Biochemist: The target is a CxxC motif-containing protein from Oceanotoga, possibly just one domain of it, and the binder is a 92-residue minibinder.
Target sequence: MVKLTCIVCPNSCELNIEKEKNEYIITGNKCKRGYYFALNELKDPRRTICTTIKTIFKDKPRLSVKTNSEVPKNKIFEIMQNINKFILKEKIEPGSIVLKNVCNTGVDIITTDEIE
Starting design: GRKVEFRELEAGGSLAEEVKKIIEVLKEWAKSDADILLILLKSSKGRRLSAKAIREELAKAMARQPELWDIAFQVNQDKDENVVFIEIYKMN
Structures and outcomes here are all computed by a structural model, not measured: likely, but unverified. The starting design is the first incumbent. Does predicted binding survive R2G + F73W + E87Q intact?

Structural biologist: No, it is predicted to weaken. R2, in a loop, rests against the target's F77, and G2 only grazes the target's I7. On strand 3, W73 keeps F73's backbone pairing and packing with the target's C50. On strand 4, E87 has a salt bridge with the target's K73, while Q87 hydrogen-bonds to the target's N40. The pose shifts, and K60 and A63 lose the target's D113 and R62. Glycine has no side chain to cover F77, which may contribute, but three mutations came together. The incumbent stays.

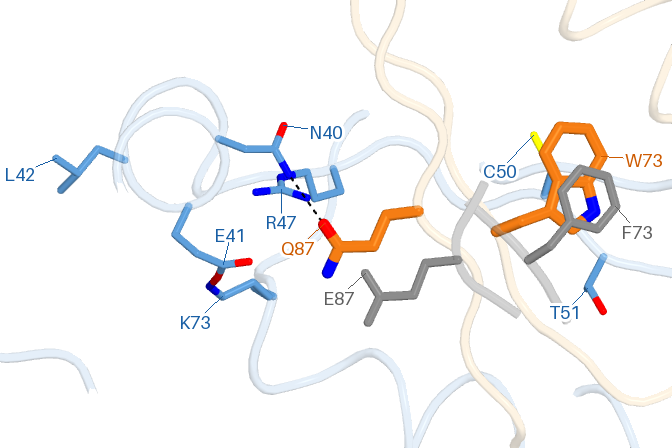
F73W and E87Q, with the old side chains gray, the new ones orange and target residues including N40, R47, C50 and K73 blue. Here and below, any dashes link polar atoms that lie close in one sampled model; the text goes by what most predictions agree on, which may be fewer bonds.

Biochemist: True or false: I39V + F85V + E87K would cost the starting design some of its predicted binding?

Structural biologist: False; binding is predicted to hold about level. Position 39, on strand 2, has no steady target contact with either residue. On strand 4, V85 gains packing against the target's Y36, and K87 gives up the salt bridge with the target's K73 for a faint touch on N40. Lysine can't form a salt bridge with another lysine, so the new V85 contact may offset that loss. The incumbent stays.

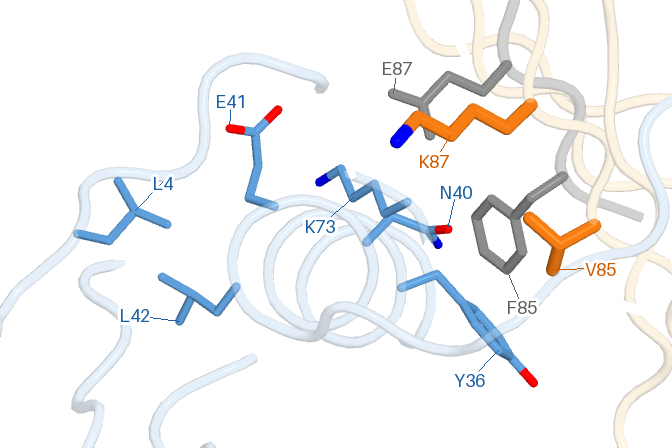
E87K and F85V, drawn with target residues including Y36, N40 and K73.

Biochemist: Weaker or stronger: the starting design with A72T?

Structural biologist: Neither, by prediction. A72 sits on strand 3 against the target's M80. T72 keeps that contact, and its side chain adds a hydrogen bond to the backbone of the target's C50. The pose shifts: E87 gains a salt bridge with the target's R47, while W69's backbone loses its hydrogen bond to T52. Threonine is still small, which probably lets it fit, and the gains and the loss may cancel. The incumbent stays.

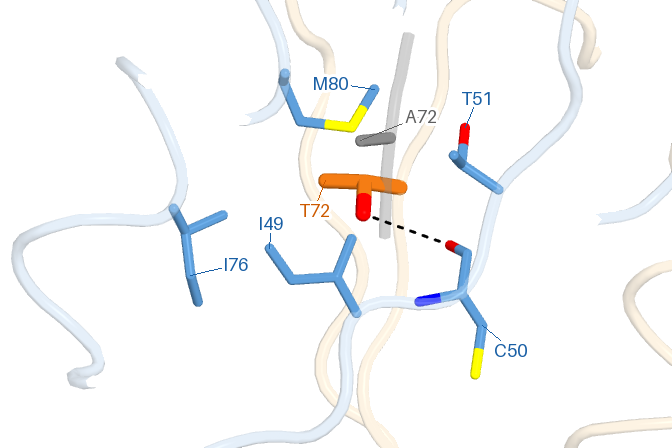
A72T, drawn with the target's I49, C50, T51, I76 and M80.

Biochemist: Is predicted binding lost with V4E, on strand 1?

Structural biologist: No, it's gained. Yet neither V4 nor E4 has a steady target contact. What changes is the pose: L38 now packs against the target's T5 and I7, and D70 against N84, while W69's backbone gives up hydrogen bonds to T52 and R62. The benefit may come through that shift, but the contacts don't show how a glutamate at position 4 would cause it. The starting design plus V4E becomes the incumbent.

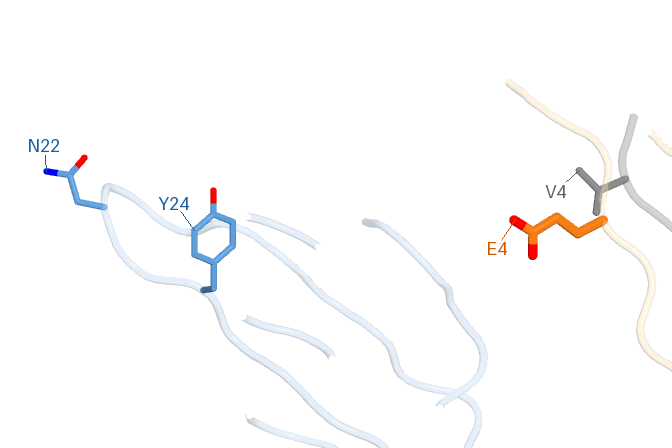
V4E, drawn with the target's N22 and Y24.

Biochemist: Does F6Y + N76R + M91L give better predicted affinity than the V4E incumbent has?

Structural biologist: No, about equal affinity is predicted. On strand 1, F6 only brushes the target's T5 and S12, and Y6 hydrogen-bonds to S12. On strand 3, N76 packs against the target's I7 and its side chain hydrogen-bonds to I7's backbone; R76 keeps only the packing. In the loop near the binder's end, L91 covers F77, M80 and Q81 just as M91 does. One polar contact arrives and another leaves, which may be why little changes. The incumbent stays.

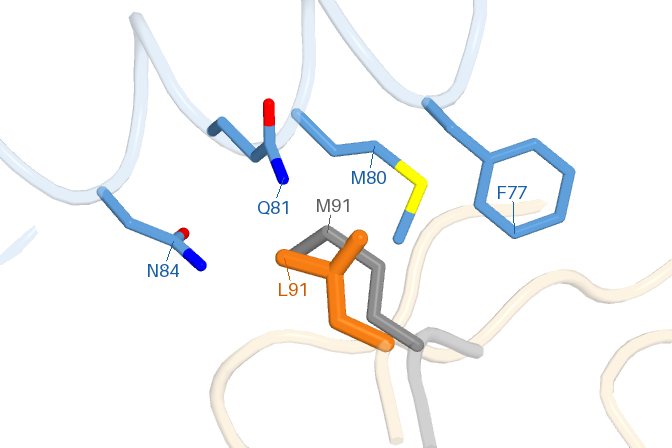
M91L from this combination, drawn with the target's F77, M80, Q81 and N84.

Biochemist: Does K42R + F73K + F85Y undermine what the incumbent already does well?

Structural biologist: Yes, the model expects weaker binding. R42, on strand 2, gains hydrogen bonds to the target's S12 and P10 backbone. But K73 loses F73's backbone pairing and packing with the target's C50. It reaches M80 and N84 instead, and lies near R62, which carries the same charge. Y85 keeps F85's contact with I7 but not C9. The pose shifts, and I71's backbone hydrogen bond to T51 goes too. Putting a positive charge near R62 is a plausible cost, though the trio can't prove it. The incumbent stays.

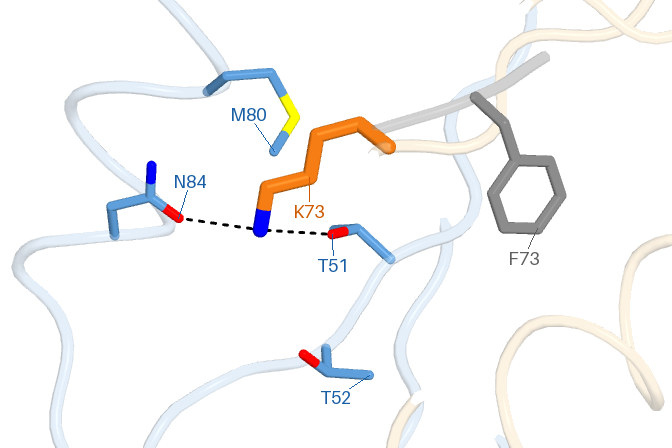
F73K, with the old binder laid onto the new pose and the target's T51, T52, M80 and N84 drawn.

Biochemist: Does predicted binding survive I71L intact?

Structural biologist: Yes, about intact. Position 71, on strand 3, holds the target's T51 through its own backbone, and L71 keeps that hydrogen bond. W69's backbone gains hydrogen bonds to the target's T52 and R62, while D70 loses its packing on N84. Isoleucine and leucine are similarly greasy and similar in size, so a small effect is reasonable. The incumbent stays.

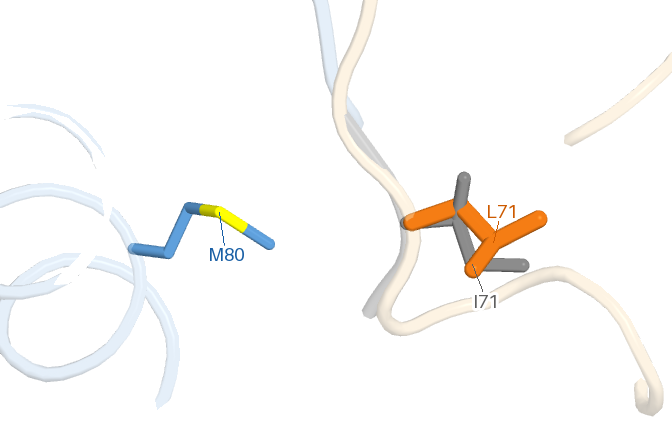
I71L, drawn with the target's M80.

Biochemist: True or false: K42R alone would cost the incumbent some predicted binding?

Structural biologist: False; it is retained, at about the same level. K42 just brushes the target's P10, whereas R42's side chain hydrogen-bonds to P10's backbone, and D78 also comes to rest on P10. The positive charge is unchanged, and the extra hydrogen bond seems to add little. On its own R42 is harmless here, so the earlier trio's loss more likely involves F73K, F85Y or the combination. The incumbent stays.

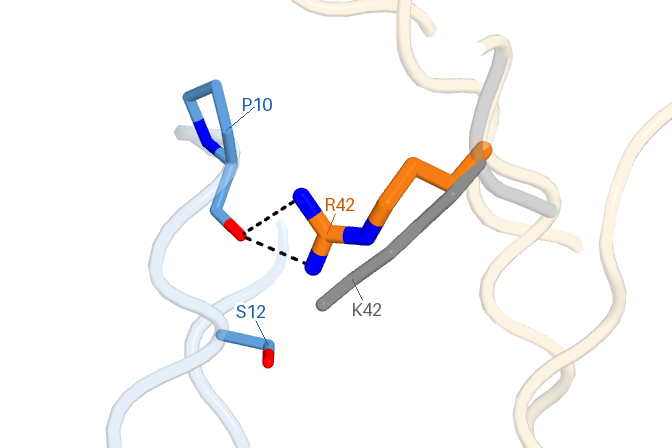
K42R, drawn with the target's P10 and S12.

Biochemist: Weaker or stronger: the incumbent with M91L alone?

Structural biologist: Neither; the two are predicted to be about equal. L91 covers the same target residues as M91, namely F77, M80 and Q81, and the binder's D35 and I36 also settle against F77. Both side chains are greasy and of similar size, which probably makes them interchangeable on this patch. The incumbent stays.

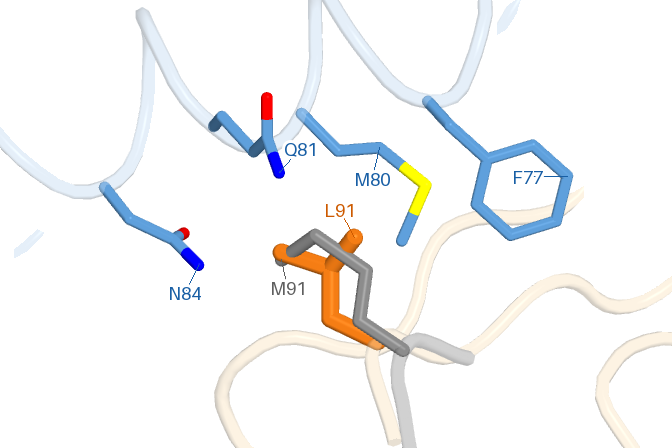
M91L as a single mutation, drawn with the target's F77, M80, Q81 and N84.

Biochemist: Is predicted binding lost with A72L + F73L + E87R?

Structural biologist: Yes, and the predicted decline is large. L72 actually touches more of the target, reaching I49 and I76 as well as M80, and L73 keeps F73's pairing and packing with C50. R87, however, replaces a salt bridge with the target's R47 by two like charges side by side. L38 and N76 also lose contacts with I7. Repulsion at R47 is a likely contributor, but leucine's bulk at 72 could matter too. The incumbent stays.

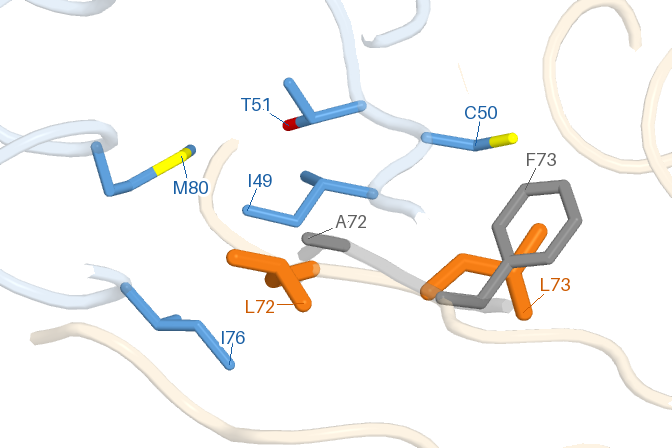
A72L and F73L, drawn with the target's I49, C50, T51, I76 and M80.

Biochemist: Does A59Q + D70A + M91P give better predicted affinity than the incumbent has?

Structural biologist: No, poorer affinity is predicted. On helix 2, Q59 gains side-chain hydrogen bonds to the backbone of the target's T51 and V65. In the loop before strand 3, A70 loses D70's salt bridge with the target's R62 and its packing on N84. P91 holds on to M80 but not F77 or Q81. K60, A63 and N76 lose contacts as well. Proline's smaller greasy surface may be part of the cost, though the mutations aren't separated. The incumbent stays.

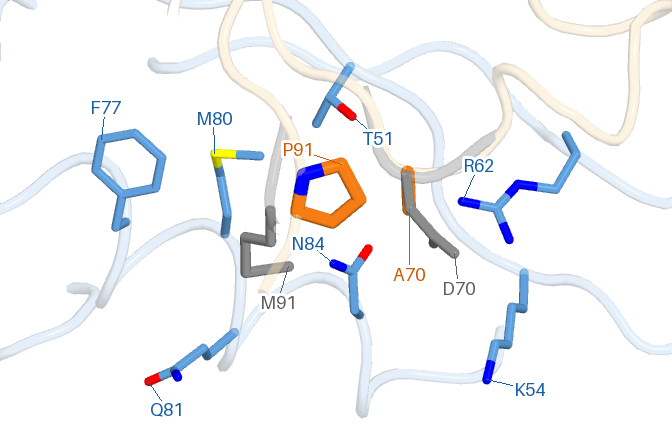
D70A and M91P, drawn with target residues including R62, F77, M80, Q81 and N84.

Biochemist: Does R55A, on helix 2, undermine what the incumbent does well?

Structural biologist: Yes, binding is predicted to weaken, and this mutation stands alone. R55 packs against the target's C50, and A55 scarcely reaches it. L38 also loses T5 and I7, and D70 loses N84. Alanine is probably just too short to replace arginine's long side chain here. The incumbent stays.

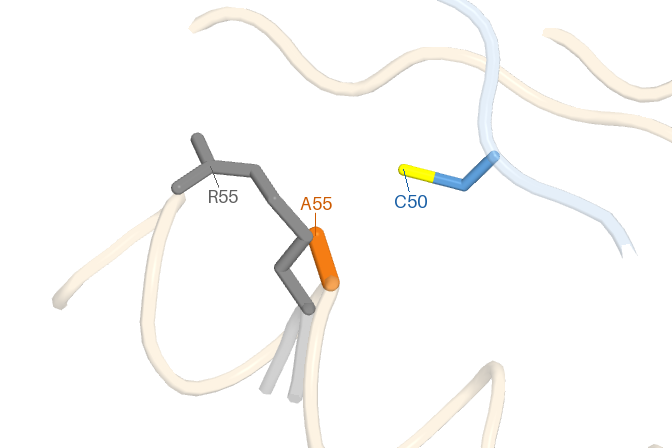
R55A, drawn with the target's C50.

Biochemist: Does predicted binding survive A72E intact?

Structural biologist: No, it is predicted to weaken greatly. E72 still lies against the target's M80, but the pose shifts, and L38 and D70 lose their contacts with T5, I7 and N84. A negative charge is a poor match for greasy M80, which probably explains some of the damage. The incumbent stays.

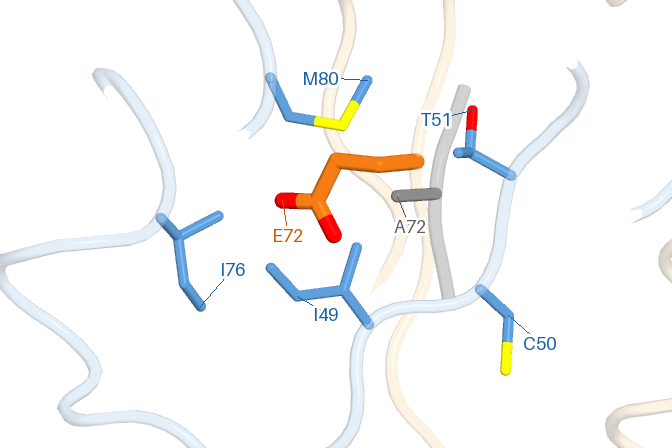
A72E, drawn with the target's I49, C50, T51, I76 and M80.

Biochemist: True or false: R2F + I71N + F73V would cost the incumbent some predicted binding?

Structural biologist: True, a loss is predicted. F2 has no steady contact where R2 covered the target's F77. N71 loses I71's backbone hydrogen bond to T51, and V73 trades F73's pairing and packing with C50 for contact with M80. Polar asparagine is a poor substitute for greasy isoleucine, which may help loosen this strand, but no single mutation can be blamed. The incumbent stays.

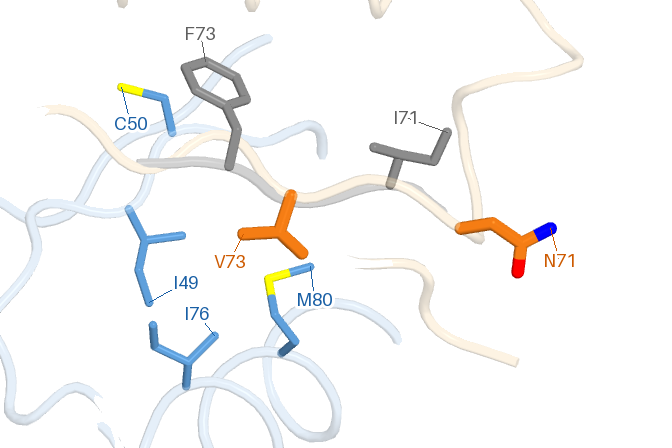
F73V and I71N, with the old binder laid onto the new pose and the target's I49, C50, I76 and M80 drawn.

Biochemist: Weaker or stronger: the incumbent with D70N + Q74S + M91L?

Structural biologist: Stronger, by prediction. That is surprising at position 70, where N70 gives up D70's salt bridge with the target's R62 and only skims M80. On strand 3, S74 still packs against R47, as Q74 does. L91 keeps M80 and Q81, I36 gains F77, and W69's backbone gains a hydrogen bond to R62. M91L alone is about neutral, so the gain probably needs D70N, Q74S or the combination; the contacts don't settle which. The new incumbent carries V4E, D70N, Q74S and M91L.

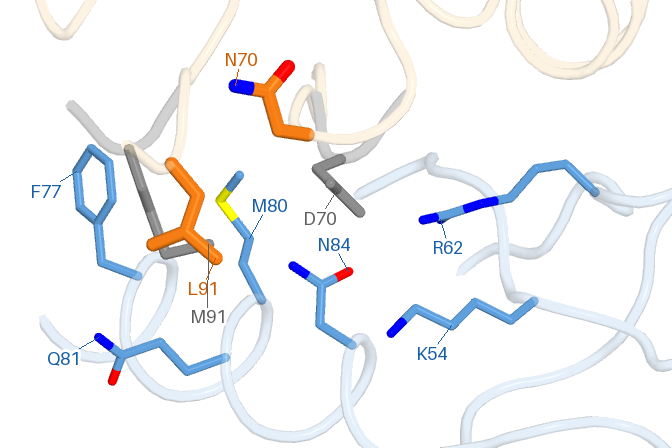
M91L and D70N, drawn with the target's K54, R62, F77, M80, Q81 and N84.

Biochemist: Is predicted binding lost with D78G + F85L + L91M?

Structural biologist: No, it's preserved at about the same level. In a loop, G78 grazes the target's I7 where D78 grazes V8 and C9. L85 keeps I7 but drops F85's contacts with C9 and S12, and M91 matches L91. L38 loses T5 and I7, while L40 picks up T5 and D80 picks up C9. Leucine is still greasy, and the new contacts may make up for the lost ones. The incumbent stays.

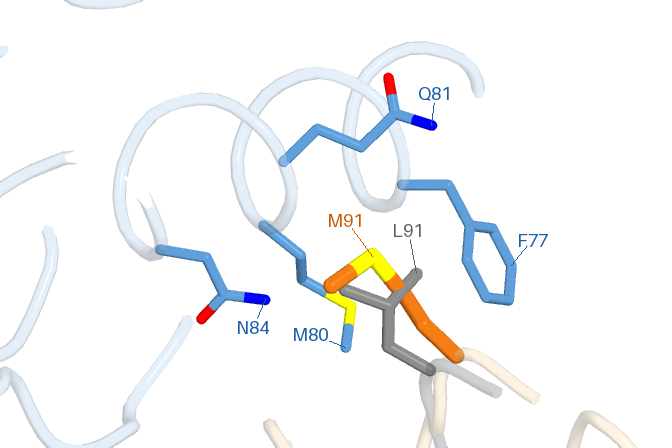
L91M, drawn with the target's F77, M80, Q81 and N84.

Biochemist: So which design finishes best?

Structural biologist: The one carrying V4E + D70N + Q74S + M91L, predicted to bind far better than the starting design.
Final design: GRKEEFRELEAGGSLAEEVKKIIEVLKEWAKSDADILLILLKSSKGRRLSAKAIREELAKAMARQPELWNIAFSVNQDKDENVVFIEIYKLN

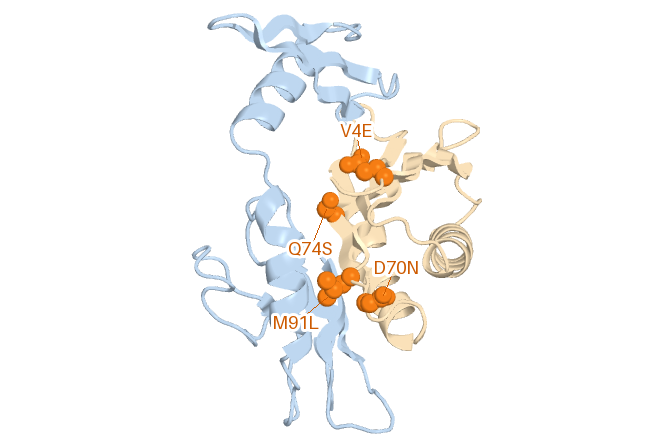
The whole final complex, target pale blue and binder pale orange, with the side chains that differ from the start as orange spheres.

Biochemist: What does this target want from a binder?

Structural biologist: The predictions favor a strand lying along the target's C50 and T51, flanked by greasy contacts on F77 and M80. Position 72 should stay small and uncharged: alanine and threonine work, glutamate costs a lot, and leucine appears in a heavily losing trio. Position 55 needs arginine's reach. At 71, isoleucine or leucine suits. At 73, phenylalanine is the safest choice, since every replacement tried came in a losing combination, though never alone.

At 91, methionine and leucine are interchangeable, and proline is doubtful. Arginine at 2 covers F77; glycine and phenylalanine there appear only in losing trios. Glutamate at 87 suits the target's positive R47 and K73. Lysine was tolerated in one trio, so that charge pair isn't strictly essential, but arginine beside R47 looks risky. Finally, V4E helps without touching the target, and D70N joins a winning trio despite losing a salt bridge, so counting contacts alone would miss both.